Engineer: The target is a head-tail adaptor protein, or possibly one domain of it: MYSPQTFFLQEVKGQKPDGLGGLIDDWGLFKEVSGYIDLVTGTDETTKQNAFVEESTHILIIPEFIEGITDNMRVVDQTNRYYDITYSDNPVGIKHHNEIYLKFEGVLSGEE

The starting design is a nanobody: EVQLVESGGGLVQAGGSLRLSCVASGITVSETSLAWYRQPPGNERDWVATISLIAINYADSVKGRFTVSRDNAKNTLYLQMNSLEPEDTATYYCWDFYNRIWGQGTLVTVSS

Co-folded model of the target and the binder:
């Protein structure tokens, strides 16, 4: 029995100093959502048919429809793991849920 | 400017209790998602608990013993720690998912 988990959809709001004389992306909140994350196993009938899906490590299911999710965003979970969005399936004609394919990239240290 | 300040750490015997506080400024605790993490000596920072706008979640190792809560009037996040064990010894940090900042930490030492 699984409860949904909290995820933070983030987008780049601009650039900020990296402390070393350069610039890094300034990630900010787009939306906090409730959803279910699972590993991409390749046993789903459609999972292996798309190059973006083949890059993916996880799928995030958001049971409500959230408009405006783009693959320029990232997902951070409640344990501070972050994921790049490889493919967002957000059909306009079916507004019941979102399916977001993710690639796990690491854990945010918070020191930066 | 956003700032998080932890307090309430100290030395406690196994089986005892402590309540940690995280006082926030520059944000409103009821309008953000916050977490407790801990860093045992010589180890990486581990997730403890998250209180988001939609859910409260705990690491398996602390479920039933730790409770996270907010006091909106004092703009403070609490971590009530009961039935403390020596493995709970760590520096405890609060984290703001929206602004991606850490507090300075408060040390908890649980003696056997």
């Amino acid at each position: 029995m699984y409860s949904p988990q909290t995820f933070f959809l983030q987008e780049v709001k601009g650039q900020k100093p990296d402390g070393l004389g350069g610039l890094i992306d300034d990630w900010g909140l787009f939306k906090e959502v409730s959803g279910y994350i699972d590993l991409v196993t390749g046993t789903d009938e459609t999972t292996k048919q798309n190059a973006f899906v083949e890059e993916s490590t996880h799928i995030l299911i958001i049971p409500e429809f959230i408009e405006g999710i783009t693959d320029n965003m990232r997902v951070v979970d409640q344990t501070n793991r972050y994921y790049d969005i490889t493919y967002s399936d957000n059909p306009v004609g079916i507004k019941h849920h979102n399916e977001i394919y993710l690639k796990f990239e690491g854990v945010l240290s918070g020191e930066e | 400017e956003v700032q998080l300040v932890e307090s309430g750490g100290g030395l406690v015997q196994a089986g005892g209790s402590l309540r940690l506080s995280c006082v926030a400024s520059g944000i409103t605790v009821s309008e953000t998602s916050l977490a407790w993490y801990r860093q045992p000596p010589g180890n990486e920072r581990d997730w403890v608990a998250t209180i988001s706008l939609i859910a409260i979640n705990y690491a398996d190792s602390v479920k039933g013993r730790f409770t996270v809560s907010r006091d909106n009037a004092k703009n403070t996040l609490y971590l009530q720690m009961n039935s403390l064990e020596p493995e709970d010894t760590a520096t405890y940090y609060c984290w703001d998912f929206y602004n991606r900042i850490w507090g300075q930490g408060t040390l908890v030492t649980v003696s056997s």

How does it sit?

Analyst: Its CDR2, CDR3 and framework lie against the target's strands around Thr6, Phe8 and Glu32, and the nearby Gln78 to Asn80 stretch. Numbering is sequential along each chain, not by an antibody scheme. All structures and outcomes here are computed, not measured.

Engineer: What does I54E/F97L do to the nanobody?

Analyst: The modelled interface deteriorates sharply. Ile54 in CDR2 rests on target Val33 and Ser34, and Phe97 in CDR3 on target Phe8 and Gln78. The variant has no reliable pose, so either the new charge or the lost ring could be responsible.

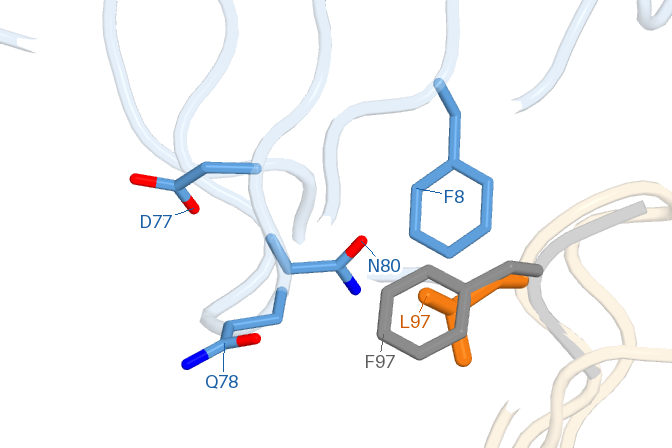
F97L on the earlier pose, with the old side chain gray, the new one orange, and target Phe8, Asp77, Gln78 and Asn80 blue. These views use one predicted model apiece and draw its polar contacts as dashes; the text follows the consensus of the predictions, so the two can differ.

Engineer: And W95Q?

Analyst: It is far less likely to bind, by the model. Trp95 in CDR3 hydrogen-bonds to target Asn80 and lies against it and Gly110. Glutamine can hydrogen-bond too, but no dependable pose emerges, suggesting the broad ring matters.

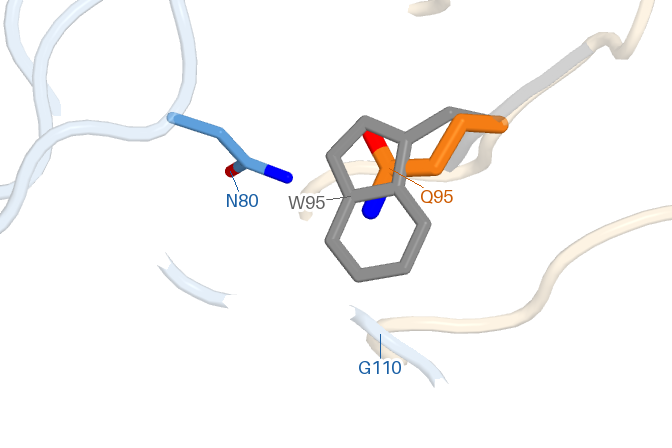
W95Q overlaid on the earlier pose, beside target Asn80 and Gly110.

Engineer: What about N57L, in CDR2?

Analyst: That is predicted to destabilize the complex. Asn57 leans on target Gln78, and with leucine the placement becomes uncertain. A purely hydrophobic side chain may suit this polar neighborhood poorly.

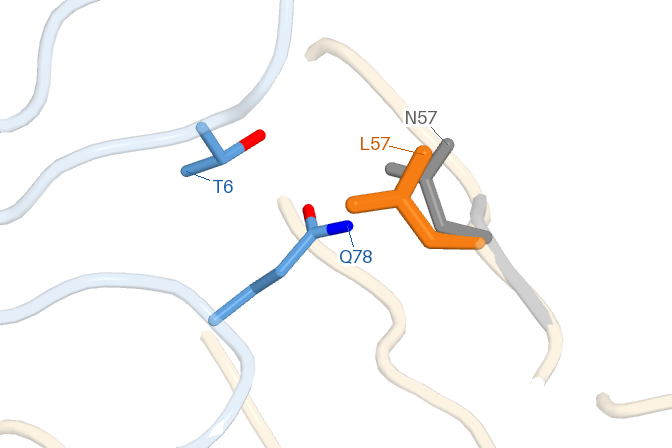
N57L on the earlier pose, near target Thr6 and Gln78.

Engineer: How does W95T/Y98N fare?

Analyst: The modelled interface deteriorates greatly, with no trustworthy pose. Besides the tryptophan, this removes Tyr98, which covers target Phe8 and Leu29 and hydrogen-bonds to Glu32. Both replacements offer much less surface, though their effects can't be separated.

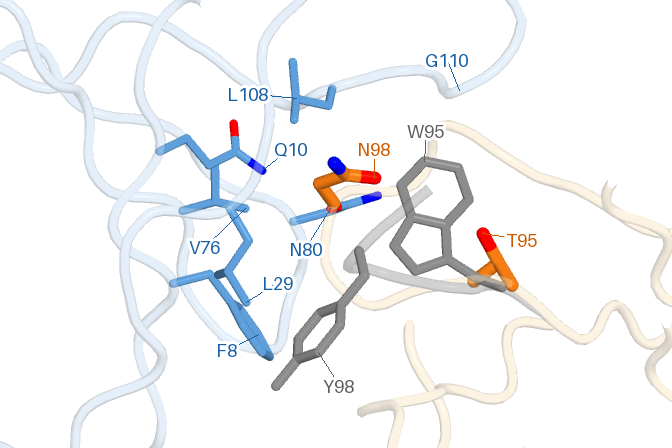
W95T/Y98N on the earlier pose, with target Phe8, Leu29, Asn80 and Gly110.

Engineer: What happens with L53F?

Analyst: Binding becomes less likely, by the model. Leu53 in CDR2 touches target Glu32 and hydrogen-bonds to it through its own backbone. Phenylalanine could keep that bond, so the contacts don't explain why the pose turns uncertain.

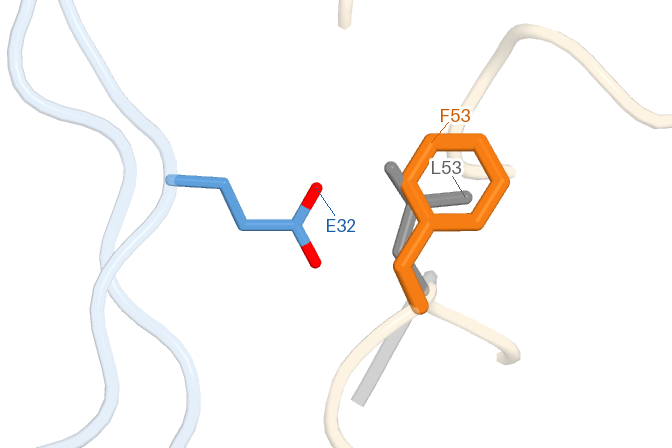
L53F beside target Glu32.

Engineer: And S52R/I54V?

Analyst: The pair is predicted to destabilize the complex. Little Ser52 hydrogen-bonds to target Thr6 and Glu32. Arginine might crowd that spot, while valine offers target Val33 less surface, but without a credible pose both ideas are guesses.

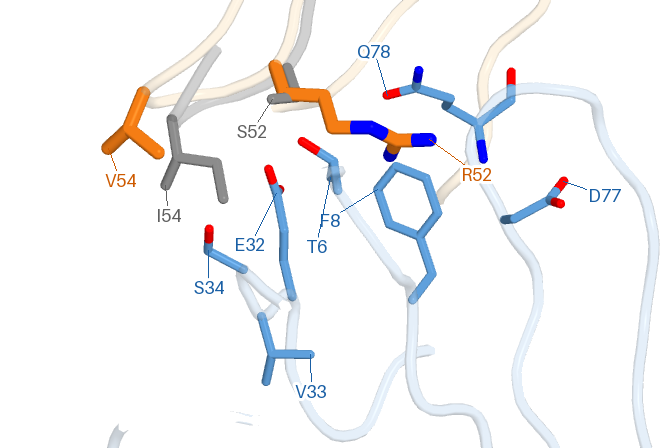
S52R/I54V on the earlier pose, with target Thr6, Glu32, Val33 and Ser34.

Engineer: What comes of I54T/F97W?

Analyst: The modelled interface holds about level, and the starting sequence remains the working design. Thr54 only grazes the target, while Trp97 keeps target Phe8 and trades Gln78 for Val76 and Asp77. Binder Thr50 gains a hydrogen bond to Gln78, but Trp47 and Trp95 lose theirs to Gln78 and Asn80. Gains and losses may cancel.

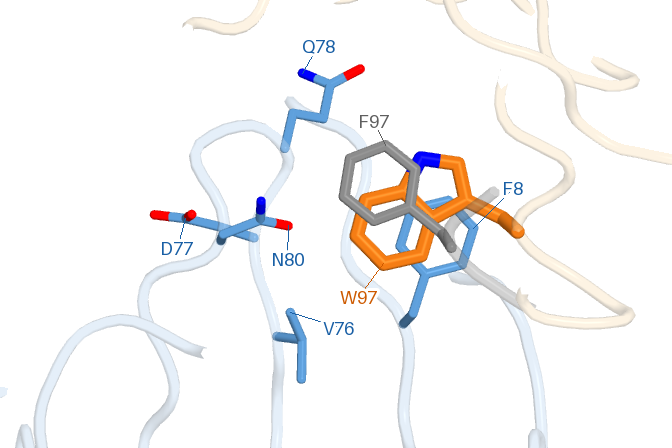
F97W among target Phe8, Val76, Asp77, Gln78 and Asn80.

Engineer: What about L53P/R100K?

Analyst: This variant is less likely to bind, by the model, and has no settled pose. Proline lacks the backbone NH that could bond to target Glu32. Arg100 in CDR3 forms a salt bridge with target Asp26 but sits near positive Lys16 and Arg74, and lysine keeps that charge. Neither mutation can be singled out.

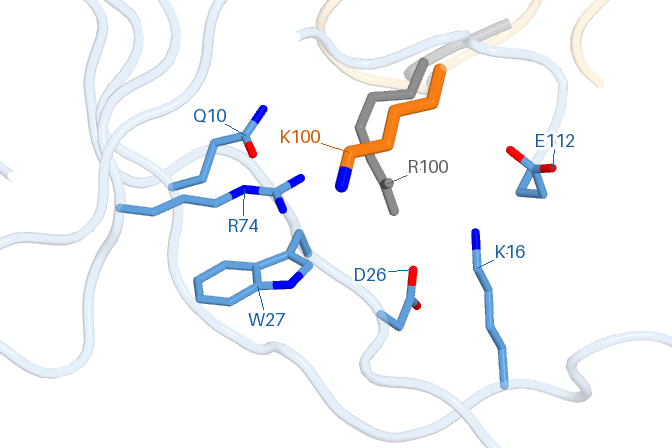
R100K on the earlier pose, near target Lys16, Asp26 and Arg74.

Engineer: And W95A?

Analyst: A large destabilization is predicted, again without a reliable pose. Alanine can neither hydrogen-bond through its side chain to target Asn80 nor span the surface toward Gly110, which probably leaves a gap.

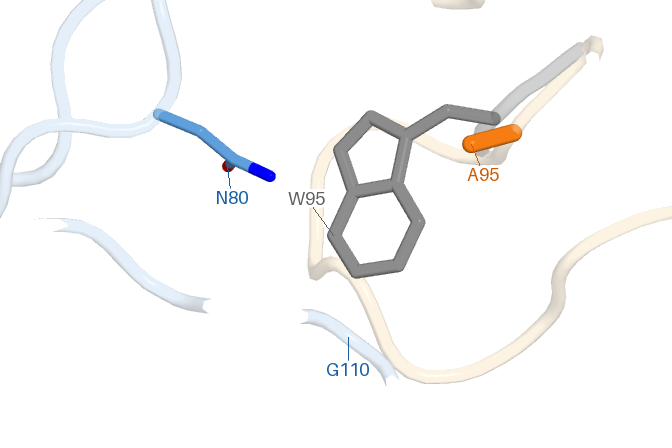
W95A on the earlier pose, beside target Asn80 and Gly110.

Engineer: What does N57D/R100Y do?

Analyst: The modelled interface improves greatly, making this the working design. Asp57 adds hydrogen bonds to target Thr6 and Gln78. Tyr100 gives up the Asp26 salt bridge but hydrogen-bonds to target Gln10 and Arg74, rests on Leu108, and pairs backbones with Glu111. Binder Trp102 also bonds to Glu111, and Arg45 forms a salt bridge with target Glu112. Relieving charge repulsion while securing the target's tail plausibly helps, though the mutations share the credit.

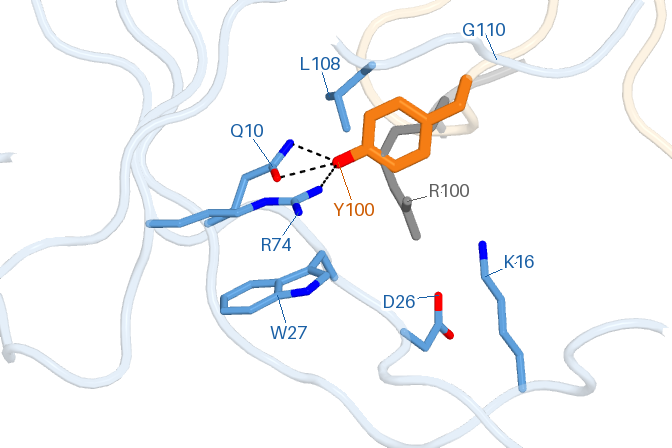
R100Y with target Gln10, Lys16, Asp26, Arg74 and Leu108.

Engineer: From there, T50N/Y100T?

Analyst: Binding is much less likely, by the model. Thr50 in CDR2 hydrogen-bonds to target Gln78, which Asn50 hardly reaches. Thr100 contacts target Trp27 in place of the tyrosine's partners, and binder Arg45 loses its salt bridge. The new contacts apparently fail to compensate.

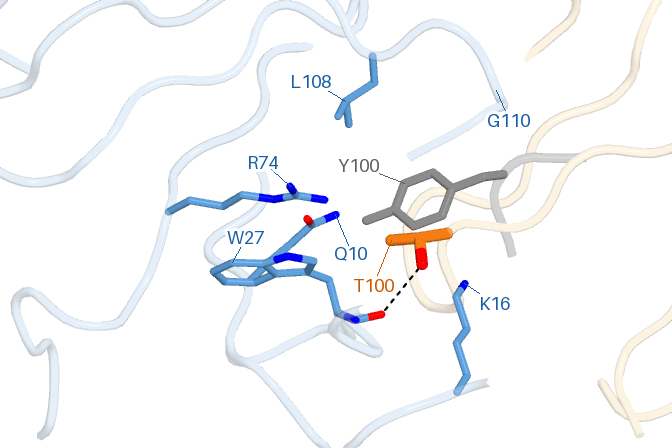
Y100T with target Gln10, Trp27, Arg74 and Leu108.

Engineer: And L53R/F97T?

Analyst: These are predicted to destabilize the complex severely, leaving no convincing pose. Arginine brings no evident rescue from nearby target Glu32, and threonine removes the ring lying on target Phe8. Either could be the cause.

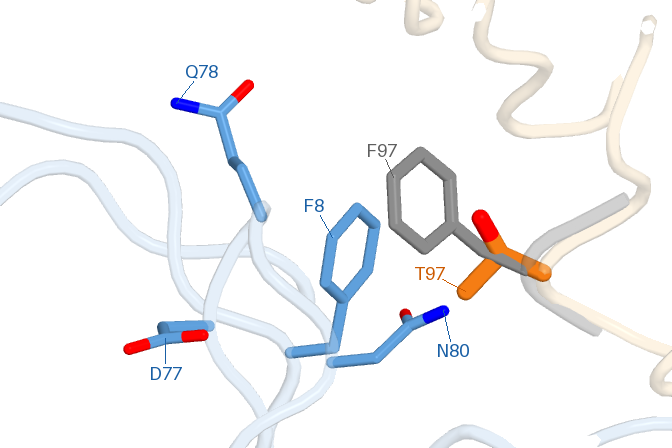
F97T on the earlier pose, near target Phe8, Asp77, Gln78 and Asn80.

Engineer: What about F97Y?

Analyst: It is more likely to bind, by the model, and joins the working design. The ring still lies on target Phe8 and Gln78, and a hydrogen bond to the Gln78 backbone appears, presumably through the added hydroxyl. Framework Tyr37 also gains contact with target Thr79. Keeping the packing while adding a polar anchor seems to pay.

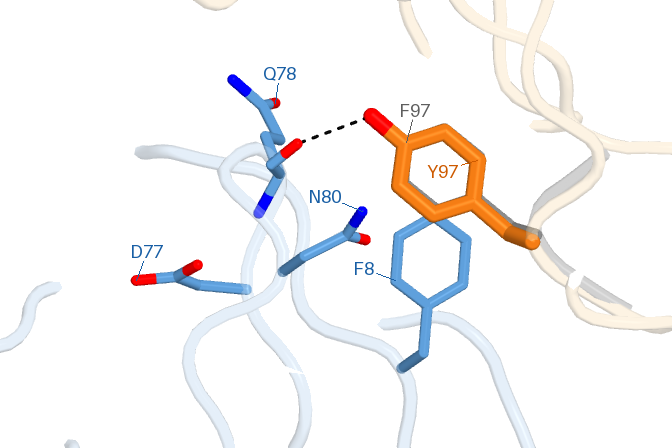
F97Y with target Phe8, Asp77, Gln78 and Asn80.

Engineer: How does W95F fare?

Analyst: The modelled interface deteriorates markedly. Phenylalanine, smaller and lacking tryptophan's ring NH, scarcely meets target Asn80. The nanobody shifts, losing its Tyr37 packing on target Thr79 and its Arg45 salt bridge. An aromatic ring alone appears insufficient.

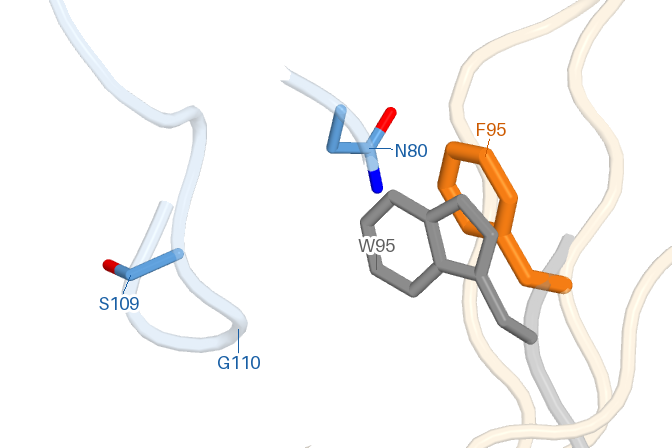
W95F beside target Asn80, Ser109 and Gly110.

Engineer: And A55Q/D57N?

Analyst: Together they are predicted to stabilize the complex, and both are carried forward. Ala55 in CDR2 only brushes target Thr6, whereas Gln55 hydrogen-bonds to Thr6, Ser34 and the backbone of Pro4 and Gln5. Asp57 by now just leans on target Gln78; the restored asparagine keeps that and bonds to Pro4 and Thr6. Amides both donate and accept hydrogen bonds, which likely suits this strand edge.

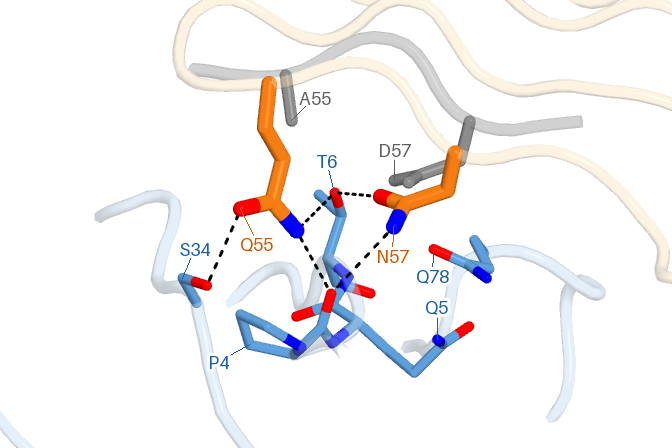
A55Q/D57N with target Pro4, Gln5, Thr6, Ser34 and Gln78.

Engineer: What does L53F do in this background?

Analyst: It makes binding far less likely, by the model. The Leu53 contacts with target Glu32 again give way to an uncertain pose. The ring may be too bulky, but the contacts don't establish that.

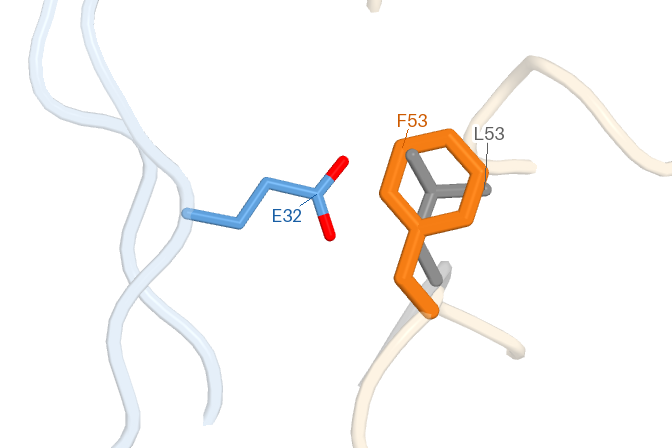
L53F on the earlier pose, beside target Glu32.

Engineer: Which design comes out best?

Analyst: The one carrying A55Q/F97Y/R100Y, with position 57 back at asparagine. Its interface is modelled with confidence, and it is predicted to be far more likely to bind than the start: EVQLVESGGGLVQAGGSLRLSCVASGITVSETSLAWYRQPPGNERDWVATISLIQINYADSVKGRFTVSRDNAKNTLYLQMNSLEPEDTATYYCWDYYNYIWGQGTLVTVSS

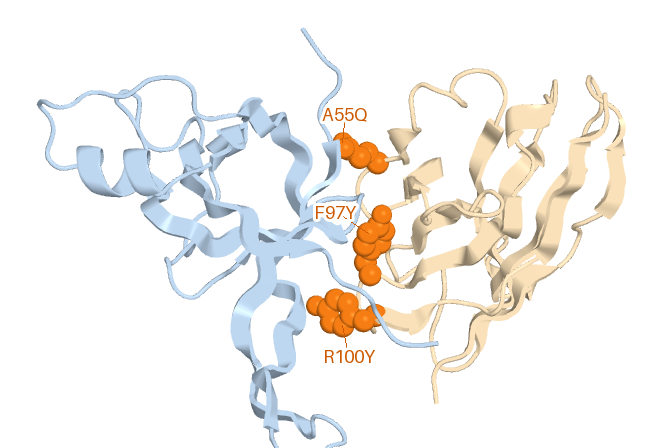
The whole final complex, target pale blue and binder pale orange, with side chains that differ from the start as orange spheres.

Engineer: So what does this target want from a binder?

Analyst: The predictions favor an aromatic CDR3 that also hydrogen-bonds: Trp95 against target Asn80, Tyr97 and Tyr98 over Phe8, and Tyr100 reaching Gln10, Arg74 and the tail. In CDR2, they favor amides at 55 and 57 near target Thr6, with Leu53 kept beside Glu32. Framework Tyr37, Arg45 and Trp102 support the fit along the Gln78 stretch and the tail.

They disfavor replacing Trp95, phenylalanine at 53 and leucine at 57. With less certainty, since those mutations come in pairs, they also argue against losing the rings at 97, 98 or 100, enlarging Ser52, or keeping a positive charge at 100 beside target Lys16 and Arg74.